# Substitutions in a minibinder against an HTH araC/xylS-type domain-containing protein

The target was an HTH araC/xylS-type domain-containing protein.

Target sequence: MFLSLAIFLYMKHDFCDIKIDIFGNFQKSHFAVKNGDQGRYAIMKRSILGLMYLIQGMRNAGIDVDTRLKQIGIQADALDPSSIIHPSLEWDIQKVIGEGVKPERGLFIGQHYALAGYGPMLMLLVTCETVKKALHCGIQYQSLTHLFGQLGLRESKGQAALIYRPVDLSTEMGLLRAQCEISGTFKFIQDIYKMVGLSLPDIRVELPFPSPDSIEVYQQFQDYYGADLHFNCEQAAFCLDQDVLDIKIPSADAMTFRVYEAKCIAEIERLNHEELEKHSLIQRVHDYLELQHGVMPTMAETALALNLPERTLRHQLQQLNTSYKRIREQLIKHKALSLIEYKEYSIEVIAELLGYSEPAAFNHAFKRWFGRSPRQYGR

Starting binder sequence: MRRRPSEEQIAEMAELAGLSEEEVRRLAEEIAGFTREEILEEMERAGDDYSLHVVYFMLMRSWE

The two are predicted to dock like this:
Amino acid sequence: MFLSLAIFLYMKHDFCDIKIDIFGNFQKSHFAVKNGDQGRYAIMKRSILGLMYLIQGMRNAGIDVDTRLKQIGIQADALDPSSIIHPSLEWDIQKVIGEGVKPERGLFIGQHYALAGYGPMLMLLVTCETVKKALHCGIQYQSLTHLFGQLGLRESKGQAALIYRPVDLSTEMGLLRAQCEISGTFKFIQDIYKMVGLSLPDIRVELPFPSPDSIEVYQQFQDYYGADLHFNCEQAAFCLDQDVLDIKIPSADAMTFRVYEAKCIAEIERLNHEELEKHSLIQRVHDYLELQHGVMPTMAETALALNLPERTLRHQLQQLNTSYKRIREQLIKHKALSLIEYKEYSIEVIAELLGYSEPAAFNHAFKRWFGRSPRQYGR
Amino acid sequence: MRRRPSEEQIAEMAELAGLSEEEVRRLAEEIAGFTREEILEEMERAGDDYSLHVVYFMLMRSWE
């Protein structure tokens, strides 16, 4: 993949500034080497809206998706739009509902991803000052898209390209998903331009799969993607003149942009909130400490409560790349934030509740943890 | 001052927002006399309902 991309870029654009943009942006997607589909989902949970749009697109294409979902115990109409989903489960569901569906059907299915499903990222993009800024924000916040693969940006020799790398082009399911994703990304570009009142620029579309055999299907691709359409490319790309990057977005608004960027950051945090250490010993230590008030137990007291020798507790935590001190400190940090945000106690009382003999020691530890004093933080 | 979007504008907003044209008409009527600042307040009240953000954004753009 990297070598093929580097050769492709070298052949098309000759040199230099491409390498920094392409490799920097592409390195952020860390799919674990893994068994088939499951390794692709190790990065972050996702909004369920992407799955809901896929289901609706399949329904509109005449695929009996509801019968297939019923086979795995899912009622599409009972899905909660505010839910998050692990990407390995989402992929497994797609394998069931996509079985036997020709990959080229992704052209139509992918067109059903509505703008509203991109959440605050949509509003961030339409408030950017320029098209260039919007492309950079789209790549920076791409985890808020419905894509399984990775977006990147290439700039060279008067051209810019939004590049997409699907996770799997080797299986029929992977190809179906990739075609949905590329179609949906092009739809999103069209809809953004429509929403802001700009004319869509000329876009060269490069597709990483063979052209369809049927002339009728080929015509559907051309009707949708336009006349400058190319198959059998190394990657998916939407290429446009670099002059397009400098176009100012009519709806640009720096204050509104900052509001929606904060919402994008908050949404990413929400999608990551459920990362928990699942090793039973660390969880048992944490649960025991959560029950305590005031001065936290010693390691010896905790070991006794867990029915372990203290040396065994220490050794086993070390093998898990942590320590009792670290676990206790993380809990105290969490409790300190809760007490400060509650705003019913003075800093001296909070220090006492957390087991500090002097408020100054608490202030020093808090500032080391969070970069500012408890008083500054609680404002 | 009240703004009344054309049927073409209603259809476009409905398509982009993923709402029915009837829903878009109702939303347009509810904010027809609103200032830009009042529409921005409705966008904040809409919270995570980004279908409403799309409609309010496009109505607000048509005022400019």

All structures and binding effects described here were predicted by computation, and none was measured.

## F57P

F57P, in the binder's fourth helix, was strongly disfavored by the calculation relative to the starting design, which served as the reference. F57 had rested against target residues M123, V126, M195 and S251, a mostly nonpolar patch well suited to an aromatic ring. The proline mutant could not be placed on the target with confidence. Proline lacks both that broad ring and the backbone NH needed for helical hydrogen bonding, so it may have damaged the contact surface and the helix together.

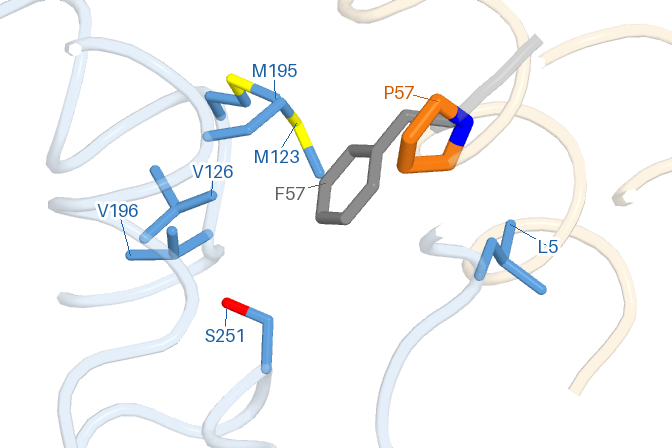
F57P is shown near target M123, V126, M195 and S251, with the old side chain in gray, the new one in orange and target residues in blue. In every panel, a dashed line is a polar contact in that particular model; the text counts only contacts that most of the models share.

## H53F

The H53F mutant, also altered in helix 4, ranked far lower than the reference. H53 had touched target M123 and Y260 and formed a hydrogen bond with Y260. Phenylalanine kept both neighbors but had no polar atom for the bond. Elsewhere, binder R36 lost its salt bridge to target D253, and binder Y50 lost contact with target M123. These wider changes suggested that the larger ring had disturbed the fit beyond its own site.

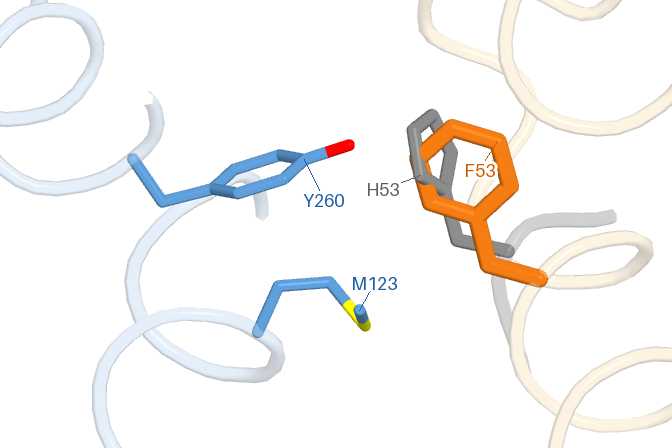
H53F is shown with target M123 and Y260.

## F57K

F57K gave a much poorer predicted binder. Lysine still reached target M123 and M195 but lost V126 and S251, while binder R61 gained a contact with target G197. Lysine suits a helix well, so this result pointed to a need for the phenylalanine side chain itself. A slender, charged chain was probably a poor replacement for a broad hydrophobic ring on this patch.

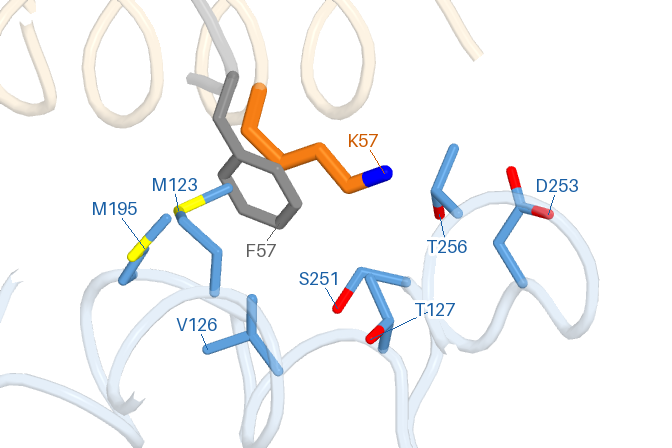
F57K is shown among target residues including M123, V126, M195 and S251.

## R61Y

R61Y, near the end of helix 4, left the ranking about where it was. Arginine had made a hydrogen bond to the backbone of target M195 and leaned against V196. Tyrosine gave up both interactions and lay against target S251 instead. Either the new contact compensated or the old ones had contributed little. The starting design remained the reference.

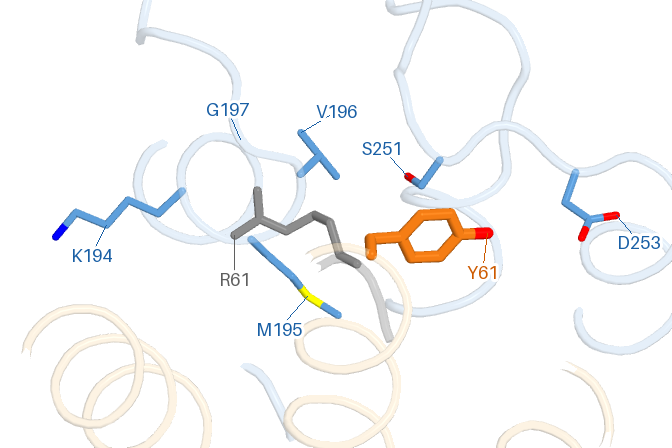
R61Y is shown near target M195, V196 and S251.

## E44D

The calculation neither favored nor disfavored E44D, in helix 3. Glutamate had only grazed target K263, whereas the shorter aspartate formed a salt bridge with it. An exposed ion pair must compete with water, which may explain why the extra interaction brought no predicted benefit. The substitution was not kept.

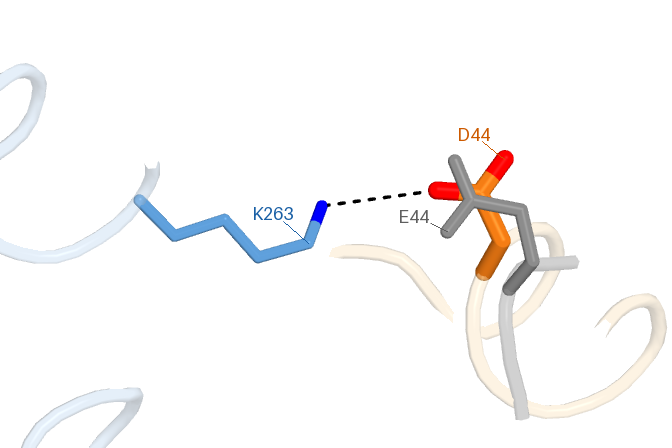
E44D is shown with target K263.

## H53W

H53W was heavily disfavored by the calculation. Tryptophan preserved histidine's contacts with target M123 and Y260, including the hydrogen bond to Y260, and also reached M195. The surrounding interface changed, however. Binder R36 lost its salt bridge to target D253, binder F57 came away from target M123, and binder L16 lost target K194 while gaining a backbone hydrogen bond with target L115. Binder E15 paired with target K187 but also approached the like-charged D191.

Keeping the bond to Y260 was therefore not enough. As with phenylalanine, a ring larger than histidine's seemed to unsettle the fit.

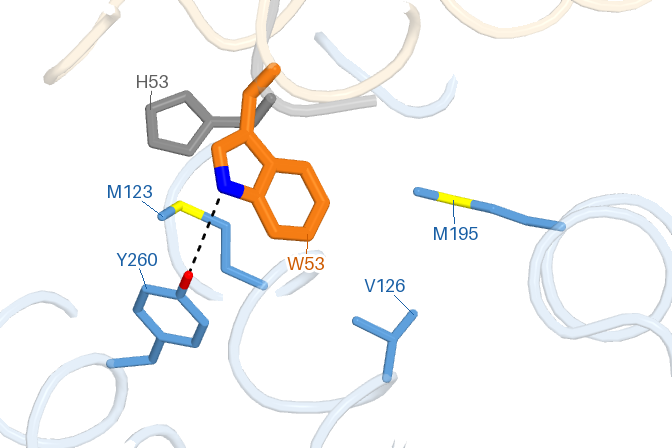
H53W is shown with target M123, V126, M195 and Y260.

## E15D

With E15D, in helix 1, the mutant ranked about level with the reference. Glutamate had made only marginal contact with target K194, and aspartate, with the same charge but less reach, made no consistent contact with the target. There had apparently been little to lose, and E15 was retained.

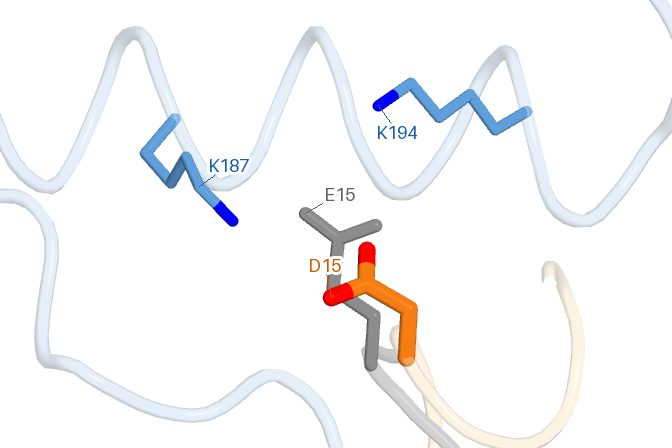
E15D is shown near target K187 and K194.

## E12L

E12L, also in helix 1, produced a better predicted binder. Both glutamate and leucine lay against target K194, so the partner was unchanged. Lysine has a long hydrocarbon stem beneath its charged tip, and leucine may have made a better nonpolar match for it.

Other contacts shifted too. Binder E15 formed a salt bridge with target K194, although it also came close to the negative D191. Binder Y50 gained contact with target Y260, and binder L16 lost contact with target K194. The benefit could thus have come from leucine itself or from these adjustments. The E12L mutant became the reference.

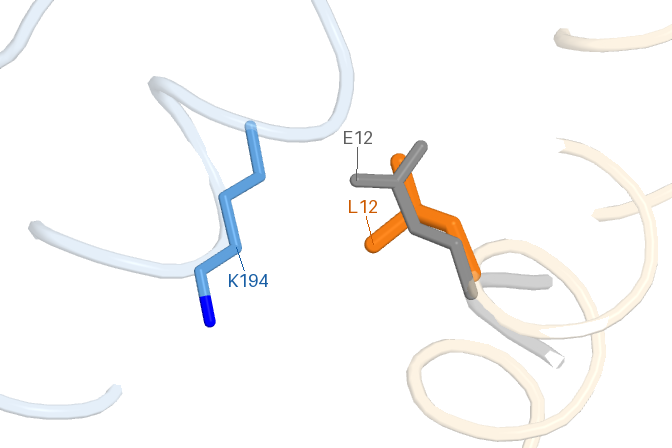
E12L is shown with target K194.

## D48R

Adding D48R, in the loop before helix 4, made no appreciable difference to the ranking. Aspartate had had no persistent partner on the target. Arginine touched target R270, at the cost of bringing positive charges together.

Elsewhere, binder E15 gained a salt bridge with target K187, and binder L16 a backbone hydrogen bond with target L115. Binder R61 moved its hydrogen bond from the backbone of target M195 to that of P250. Binder Y50 and V54 lost their contacts with target M123 and M195, respectively. The gains and losses may have cancelled, and the substitution was not carried forward.

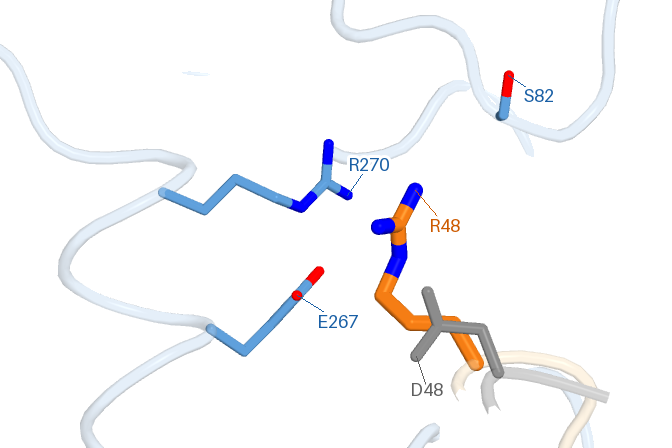
D48R is shown near target S82, E267 and R270.

## V54I

V54I, in helix 4, was favored by the calculation over the E12L reference. Valine had reached only target M195. Isoleucine kept that contact and extended to target L115, A116 and L122. It is branched like valine but one carbon larger, and it probably filled a hydrophobic recess that valine had left partly empty.

Binder L16 also regained target K194, while binder R61 lost its hydrogen bond to the target M195 backbone. The design carrying both E12L and V54I became the reference.

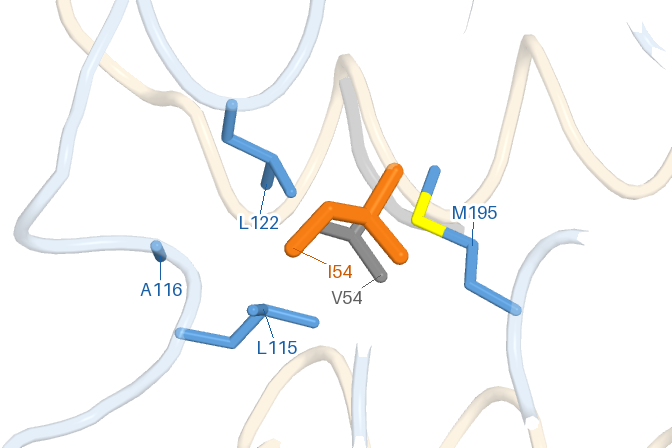
V54I is shown with target L115, A116, L122 and M195.

## Y50L

Y50L, early in helix 4, ranked far below the new reference. Tyrosine had stretched across target A116, G119, P120, M123 and Y260, whereas leucine held on to only A116 and G119. Glycine and proline can offer a shallow surface on which a flat ring lies well. Hydrophobic character alone did not suffice here, and the likely deficit was the reach and shape of the tyrosine.

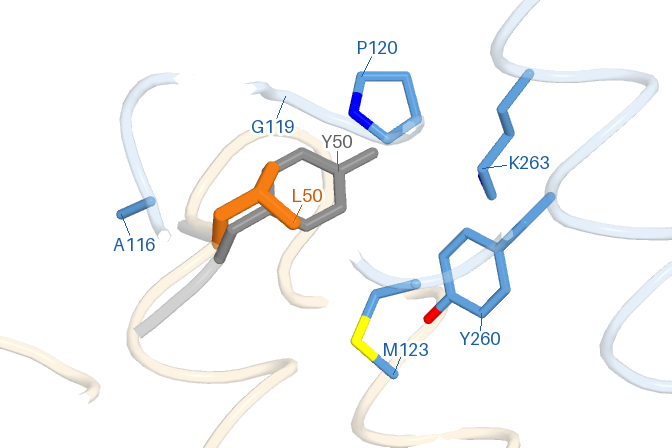
Y50L is shown near target A116, G119, P120, M123 and Y260.

## L16V

The L16V mutant, altered in helix 1, was a poorer predicted binder than the reference. Leucine had nestled among target L115, D191, K194 and M195, and the shorter valine touched only M195. Valine probably could not extend far enough into this site, and its weaker preference for helices may have added to the cost. L16 was retained.

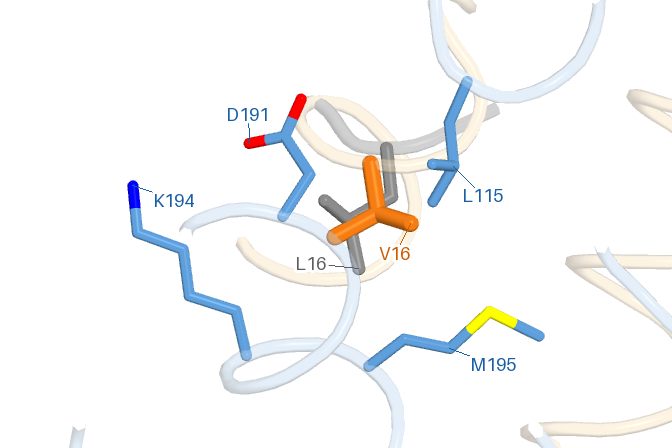
L16V is shown with target L115, D191, K194 and M195.

## H53Y

The calculation strongly disfavored H53Y. Tyrosine stayed in contact with target M123 and Y260 but, despite its hydroxyl group, did not reproduce histidine's hydrogen bond to Y260. Binder M43 also lost its contact with target Y260. Phenylalanine, tryptophan and tyrosine had all ranked far lower at this position, with or without the bond. The simplest inference was that the site suited the compact size and particular geometry of histidine.

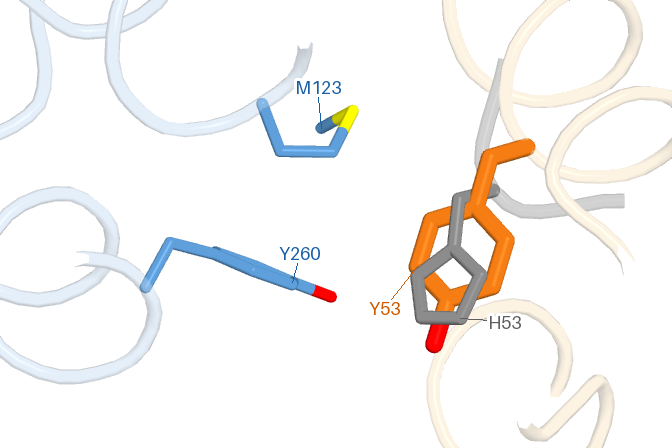
H53Y is shown with target M123 and Y260.

## The resulting design and the target's preferences

The best design carried E12L and V54I. It ranked far higher than the starting design, and its interface was predicted with confidence.

Final binder sequence: MRRRPSEEQIALMAELAGLSEEEVRRLAEEIAGFTREEILEEMERAGDDYSLHIVYFMLMRSWE

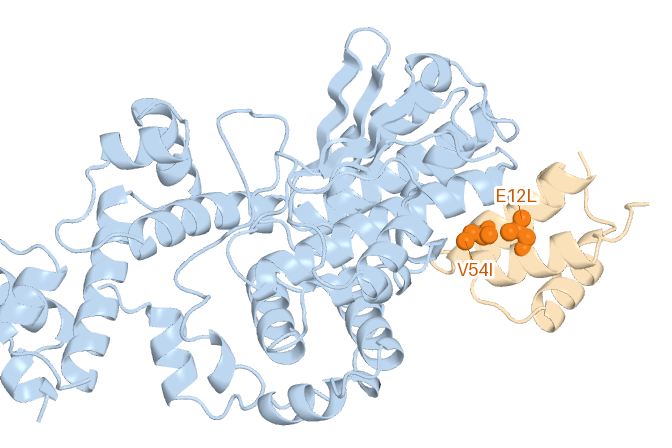
The whole final complex is shown with the target in pale blue, the binder in pale orange and the side chains that differ from the start as orange spheres.

The predictions favored a largely hydrophobic interface centered on binder helix 4. They preferred the broad ring of Y50 across the target surface from A116 to M123 and Y260, and the small polar ring of H53 hydrogen-bonded to target Y260. Position 54 was better served by isoleucine than by valine, reaching target L115, A116, L122 and M195. Position 57 called for a large nonpolar side chain, with phenylalanine lying against target M123, V126, T127 and S251 in the final model. In helix 1, leucine was favored at position 12, beside target K194, and at position 16, between target L115, D191, K194 and M195.

Binder M43 and M58 added contacts with target Y260 and M195, and the binder–target pairs E15–K194, R36–D253 and E44–K263 formed salt bridges. The substitutions tried at binder positions 15, 44, 48 and 61 hardly moved the ranking, so new charge pairs alone looked an unpromising route. The predictions argued against proline or lysine at position 57, larger aromatic rings at position 53, and shorter side chains at positions 16 and 50.